Client: What is the target, and where does the binder sit?

Consultant: It is the chromosome partitioning protein ParA from a Gammaproteobacteria bacterium, possibly just one domain of it. The site combines the N-terminal loop and the helix after it with a helical stretch near the C-terminus.

Client: The target sequence is: MKGIEMEKLELQQILQQLKDELADSHFEKATSEQDLKGLIEKIEQALLADEAAVKQALNEPLNDAVLRFEGSHPQLTALLNNISSLLSNLGI

The starting binder, a 121-residue nanobody, is: QVQLVESGGGLVQAGGSLRLSCTASGYTGPFLIMAWYRQAPGKERELVAAITVDGSTGYADSVKGRFTISRDNTKNTVSLQMDSLKPEDTAVYYCNAIIINRYAPGKEEFWGQGTQVTVSS

Consultant: Numbering runs sequentially along each chain, without an antibody scheme. All structures and binding effects here are computed, not measured. Each design is compared with the parent, the best one so far.

Client: Binder P105, in CDR3, packs against target A78 and N81. Would P105->M be predicted to bind better or worse than the parent?

Consultant: Worse, with no reliable pose, so the proline stays. Its ring restricts the backbone and may hold the loop in a shape that flexible methionine cannot maintain.

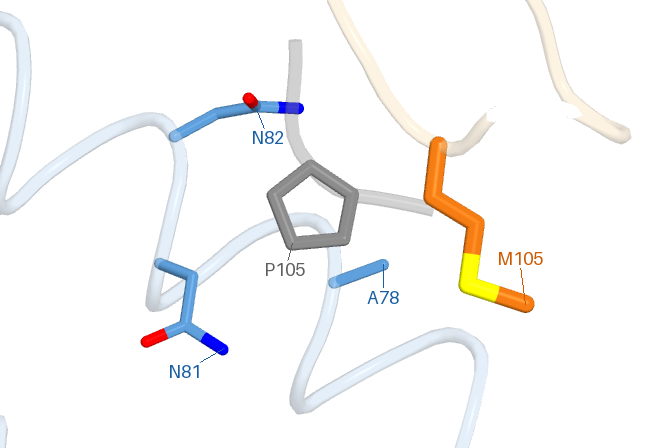
P105->M overlaid on the parent's pose near target A78, N81 and N82, with the old side chain gray, the new one orange and target residues blue. Throughout, dashed lines are the polar contacts of just the one model drawn; the text counts only contacts that most of the models share.

Client: T28, in CDR1, has no stable target contact. Assume T28->D is introduced. Is binding predicted to drop?

Consultant: No, it is predicted to stay level. Aspartate makes no lasting contact either, which probably explains the indifference, although binder P105 loses target A78. The parent stands.

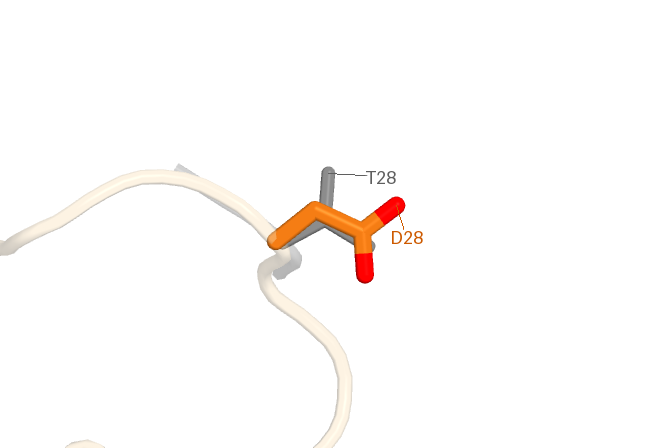
T28->D, with no target residue near enough to draw.

Client: In CDR2, A50 grazes target I4, M6 and L9, and Y59 grazes I4. In CDR3, I100 rests on target I14, and P105 on A78 and N81. Is A50->I/Y59->R/I100->L/P105->A predicted to strengthen or weaken binding?

Consultant: To weaken it greatly, leaving no dependable pose. Losing the proline again may contribute, but no change is isolated.

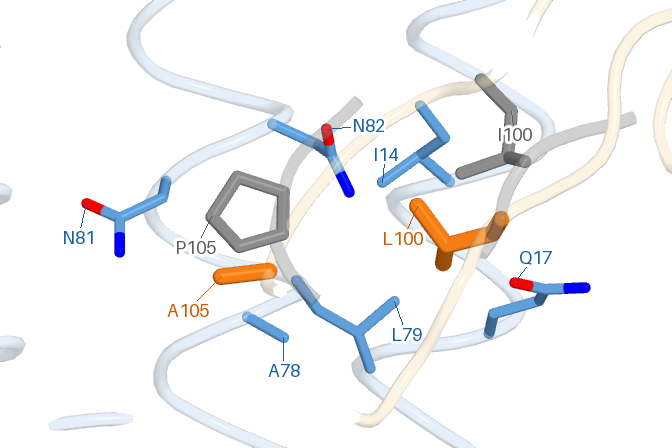
I100->L and P105->A near target I14, Q17, A78, N81 and N82.

Client: T52 packs against target L9 and Q13, D54 hydrogen-bonds to Q13, I98 contacts M6 and E10, and G106 has a backbone hydrogen bond with N82. Is predicted binding impaired by T52->M/D54->I/I98->V/G106->S?

Consultant: Yes, severely, and the placement is uncertain. Hydrophobic side chains replace polar ones beside target Q13, a plausible cost, though the CDR3 changes could matter as much.

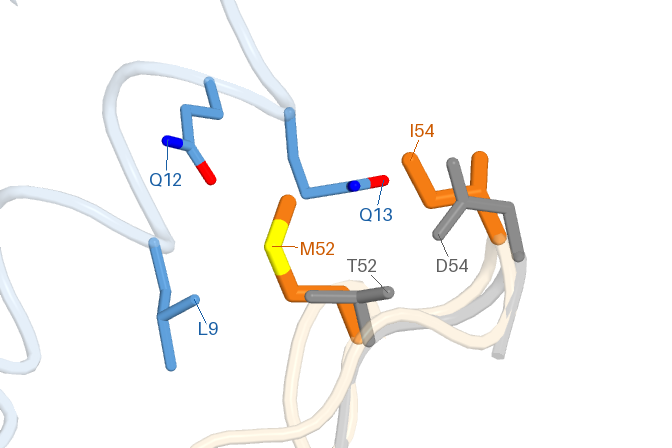
T52->M and D54->I overlaid on the parent's pose near target L9, Q12 and Q13.

Client: L32, in CDR1, lies against target Q13. I claim L32->D and the parent are predicted to bind about equally. True or false?

Consultant: False; the variant is predicted to bind better and becomes the parent. D32 hydrogen-bonds to target Q17, so a small carboxylate seems to suit these glutamine amides better than leucine. Binder Y37 gains packing on target M6 and binder K107 on E10, while P105 loses A78.

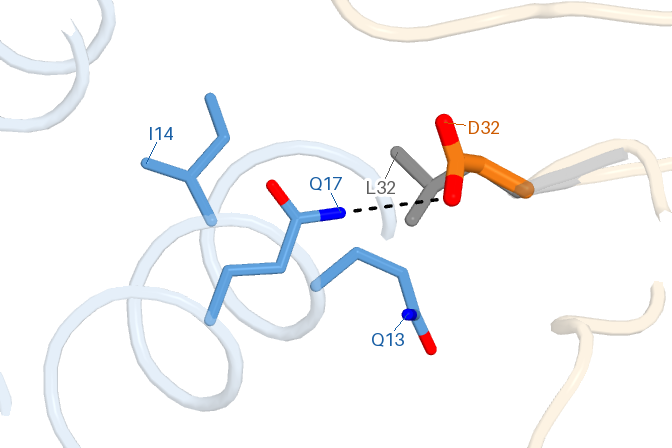
L32->D beside target Q13, I14 and Q17.

Client: In this parent, G58 skims target I4, R102 lies against Q17, P105 against N81, and G106 keeps its backbone bond with N82. Would G58->R/R102->F/P105->V/G106->L be predicted to bind better or worse?

Consultant: Far worse, with no credible pose. Replacing neighbouring proline and glycine could distort CDR3, but their effect cannot be separated from the rest.

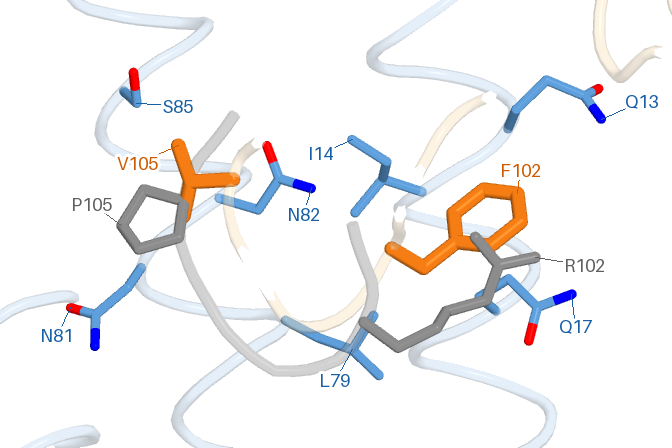
R102->F and P105->V near target Q17, L79, N81 and N82.

Client: A50 still grazes target I4, M6 and L9, and I100 contacts Q13 and I14. N101 has a backbone hydrogen bond with target N82, and Y103 both packs against and hydrogen-bonds to Q75. Assuming A50->V/I100->L/N101->L/Y103->E, is binding predicted to drop?

Consultant: Yes, it is predicted to drop. V50 packs more firmly on that hydrophobic patch, L100 adds target E10, and L101 keeps the backbone bond. However, E103 only brushes target Q75 and A78, and binder G106 loses its bond with N82. Those losses may outweigh the added packing.

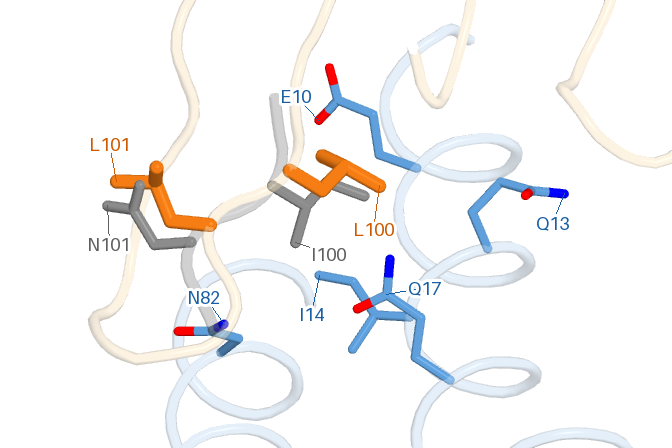
I100->L and N101->L near target E10, Q13, I14, Q17 and N82.

Client: In CDR1, I33 covers target M6, L9, E10 and Q13, while A35 just reaches M6. T52 packs against and hydrogen-bonds to target Q13, and I100 contacts Q13 and I14. Is I33->P/A35->I/T52->N/I100->W predicted to strengthen or weaken binding?

Consultant: To weaken it sharply, with no settled pose. Proline may disturb a broad contact and tryptophan may crowd the target helix, though neither is tried alone.

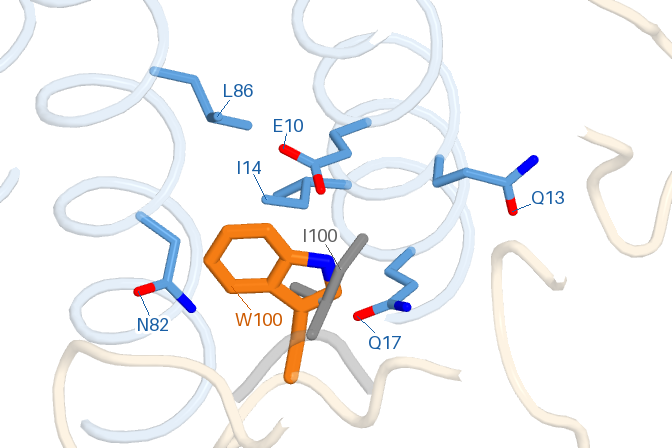
I100->W near target E10, Q13, I14, Q17 and N82.

Client: D54 now only brushes target Q13 and Q16. Is predicted binding impaired by D54->S?

Consultant: No, it is preserved, and the parent stays. Serine just skims target Q13, so the charge here appears dispensable.

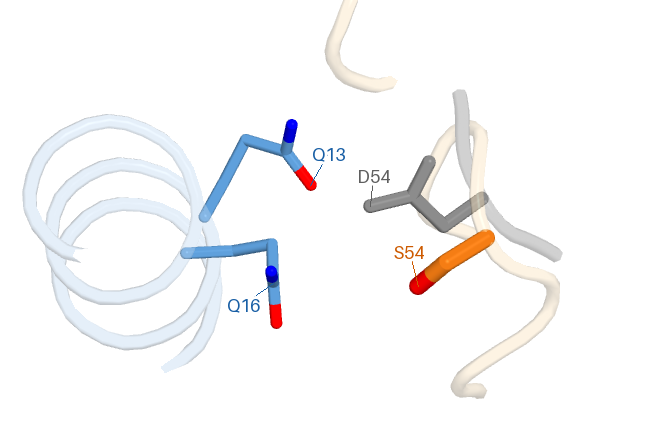
D54->S beside target Q13 and Q16.

Client: D32 hydrogen-bonds to target Q17 and T52 to Q13, while R102 lies against Q17 and A104 grazes A78 and N82. I claim D32->Y/T52->I/R102->Y/A104->G is predicted to match the parent. True or false?

Consultant: False; predicted binding is far worse, without a trustworthy pose. Giving up the side chains that bond to those glutamines is one possible cause.

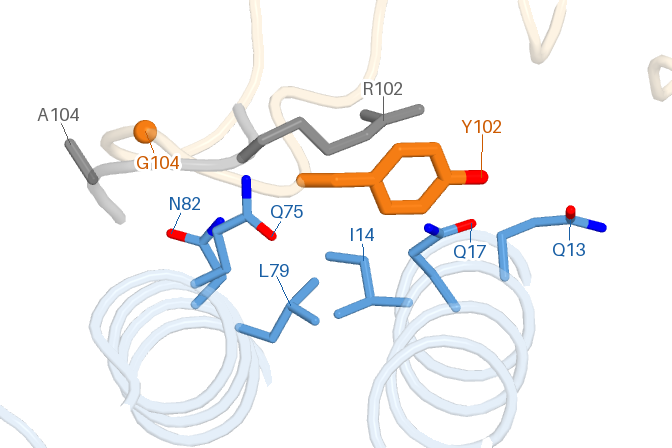
R102->Y and A104->G near target Q17, Q75, L79 and N82.

Client: D54 brushes target Q13 and Q16, and Y59 brushes G3 and I4. R102 contacts target Q17, and K107 packs against E10 and forms a salt bridge with it. Would D54->N/Y59->M/R102->Y/K107->Y be predicted to bind better or worse?

Consultant: Far worse, with no reliable placement. Tyrosine cannot replace lysine's charge pairing with target E10, which may be part of the cost.

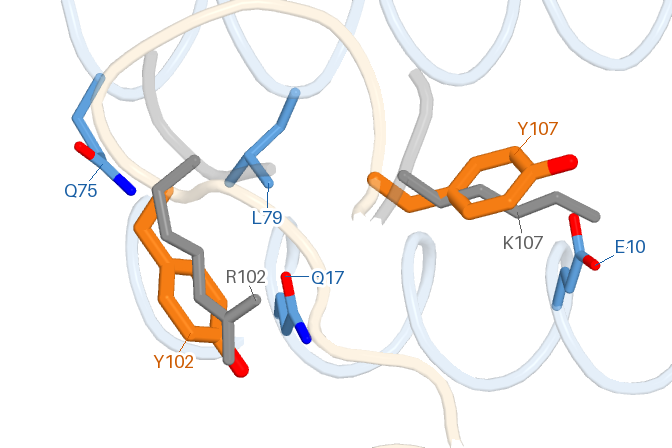
K107->Y and R102->Y overlaid on the parent's pose near target E10, Q17, Q75 and L79.

Client: D32, T52 and Y103 hydrogen-bond to target Q17, Q13 and Q75 respectively, and Y59 skims G3 and I4. Assume D32->R/T52->V/Y59->F/Y103->W. Is binding predicted to drop?

Consultant: Yes, steeply, and no clear pose emerges. Valine keeps threonine's shape but lacks its hydroxyl, and the other glutamine partners change too, so the damage may be shared.

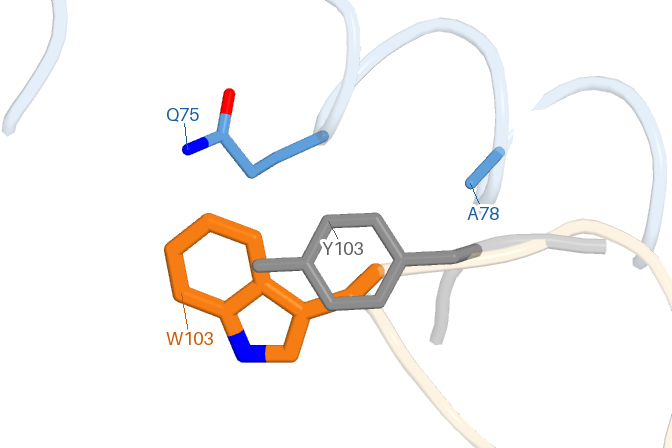
Y103->W beside target Q75 and A78.

Client: T52 bonds to target Q13, I100 contacts Q13 and I14, and both N101 and G106 have backbone bonds with N82. Is T52->S/I100->V/N101->D/G106->D predicted to strengthen or weaken binding?

Consultant: To weaken it greatly, leaving the pose unresolved. Most of these changes are conservative, but glycine permits backbone angles that aspartate may resist. The actual cause remains open.

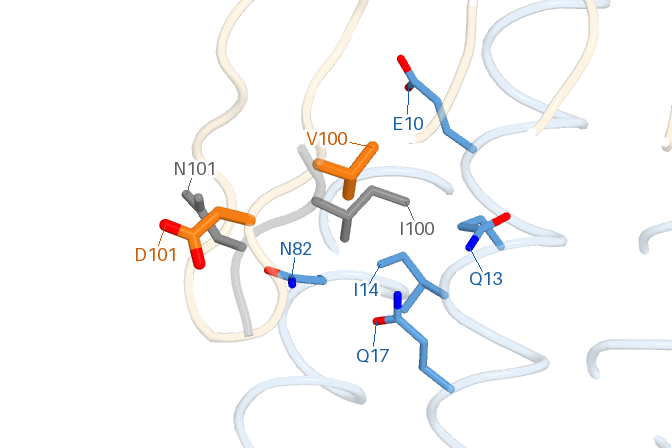
I100->V and N101->D near target E10, Q13, I14, Q17 and N82.

Client: D32 bonds to target Q17, Y103 to Q75 and G106 to N82, while D54 grazes Q13 and Q16. Is predicted binding impaired by D32->Y/D54->F/Y103->H/G106->Y?

Consultant: Yes, heavily, with no convincing pose. Aromatic rings at formerly small positions may simply be too bulky.

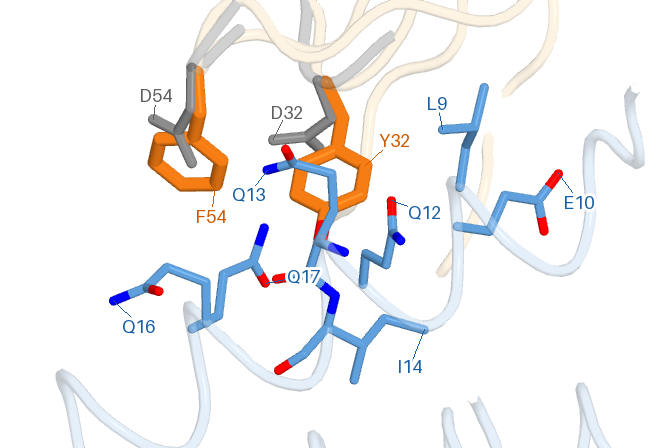
D32->Y and D54->F overlaid on the parent's pose near target Q12, Q13, Q16 and Q17.

Client: P30, in CDR1, has no stable target contact. D32 bonds to target Q17, N101 bonds to N82, and A104 skims A78 and N82. I claim P30->S/D32->L/N101->Y/A104->G is predicted to equal the parent. True or false?

Consultant: False; it is predicted to be far worse, with no dependable pose. It undoes the earlier gain at position 32, and the new serine and glycine may loosen both loops.

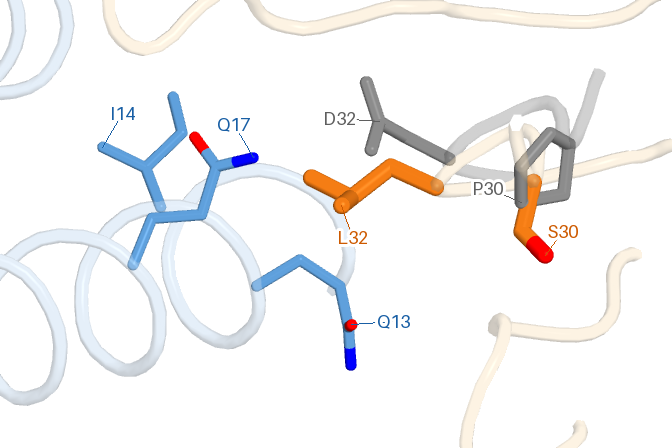
D32->L and P30->S near target Q13, I14 and Q17.

Client: S56, in CDR2, makes no lasting target contact. Would S56->V be predicted to bind better or worse?

Consultant: Neither; about the same, so the parent stays. Valine packs against target Q12, but this peripheral contact apparently adds little.

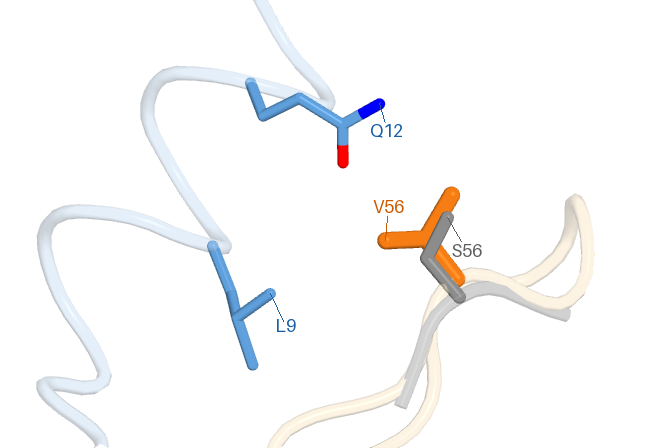
S56->V near target L9 and Q12.

Client: S56 thus still lacks a partner. I100 contacts target Q13 and I14, N101 has its backbone bond with N82, and A104 skims A78 and N82. Assuming S56->V/I100->L/N101->D/A104->R, is binding predicted to drop?

Consultant: No, it is predicted to rise greatly, and this becomes the parent. L100 packs against target E10 and Q13, and D101 keeps the bond with N82. V56 merely brushes target L9 and Q12, and R104 brushes N82. Binder R102 gains a backbone hydrogen bond with target Q75, and P105 settles against N82 and S85. Meanwhile, binder D32 and G106 lose their hydrogen bonds.

CDR3 may be seating better on the C-terminal helix, but no single change earns the credit. S56->V alone is neutral, and I100->L and N101->D also appear in poorer designs.

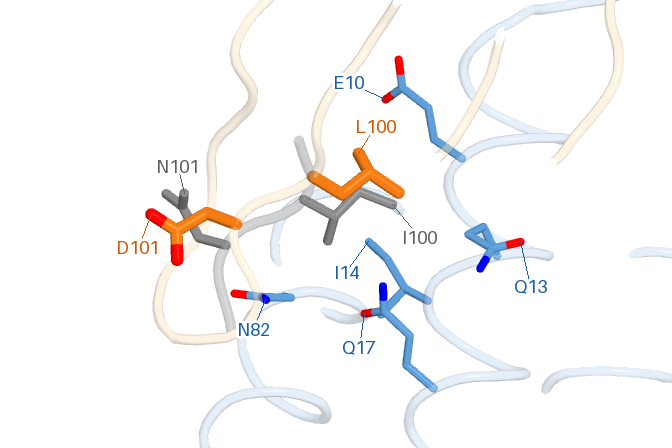
I100->L and N101->D near target E10, Q13, I14, Q17 and N82.

Client: I51 has no stable target contact, and D54 grazes target Q13 and Q16. R102 contacts target Q17 and has that backbone bond with Q75, which Y103 packs against. Is I51->W/D54->Q/R102->L/Y103->A predicted to strengthen or weaken binding?

Consultant: To weaken it greatly. Q54 packs against target Q16 and L102 against L79, but neither W51 nor A103 holds a contact. Losing the grip on target Q75 is a likely cost, and tryptophan might also strain the binder's fold.

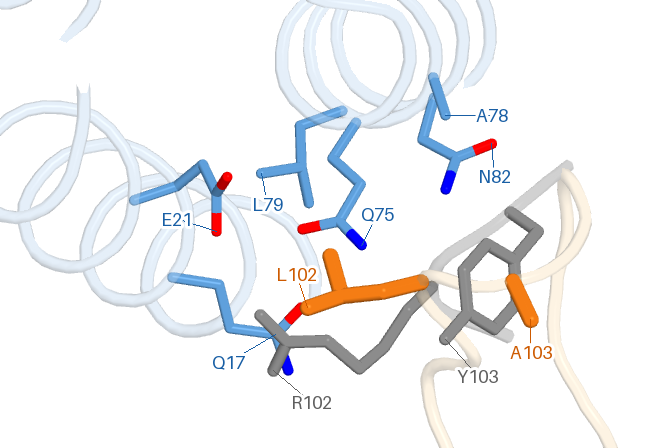
R102->L and Y103->A near target Q17, E21, Q75, A78 and L79.

Client: P105 now rests on target N82 and S85. Is predicted binding impaired by P105->W?

Consultant: Yes, severely. Tryptophan keeps target S85 but loses N82, and binder R102 loses its bond with Q75. As with methionine, a large replacement for proline seems to unsettle the loop.

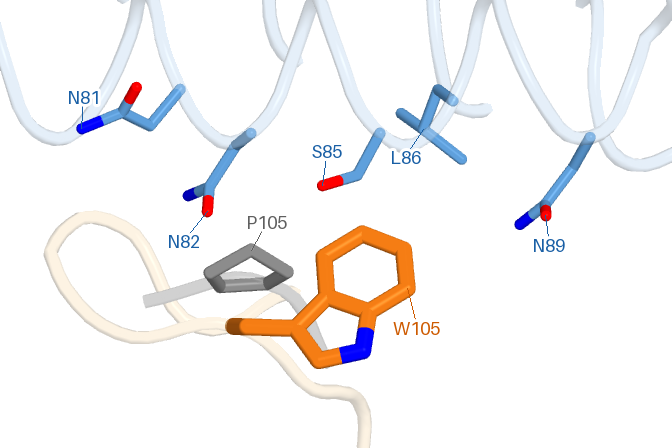
P105->W near target N81, N82, S85, L86 and N89.

Client: Which design comes out best overall?

Consultant: The one carrying L32->D/S56->V/I100->L/N101->D/A104->R. It is predicted to bind far better than the start, with moderate confidence in its interface.

Its sequence is: QVQLVESGGGLVQAGGSLRLSCTASGYTGPFDIMAWYRQAPGKERELVAAITVDGVTGYADSVKGRFTISRDNTKNTVSLQMDSLKPEDTAVYYCNAIILDRYRPGKEEFWGQGTQVTVSS

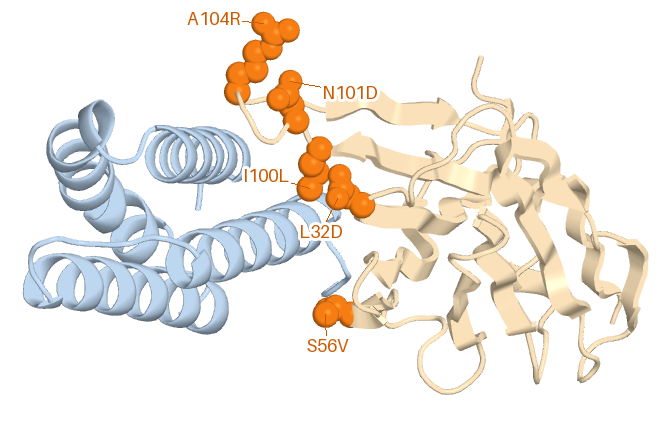
The whole final complex, with the target pale blue, the binder pale orange and side chains differing from the start as orange spheres.

Client: So what does this target want from a binder?

Consultant: The predictions favor hydrophobic cover for the target's N-terminal patch around I4, M6 and L9, supplied by binder I33, Y37, L47 and I98. Further along, they favor aliphatic L100 against target E10 and Q13, positively charged K107 paired with E10, and small, polar D32 beside the glutamines. On the C-terminal helix, they favor a CDR3 with backbone bonds from D101 to target N82 and from R102 to Q75, aromatic Y103 against Q75, and compact P105 against N82 and S85.

The modest changes tried at binder positions 28, 54 and 56 make little predicted difference. The clearest thing to avoid is a large replacement for P105. Replacing binder T52, Y103 or G106, or changing several contact residues at once, also generally accompanies poorer predictions, though those combined changes leave individual blame uncertain.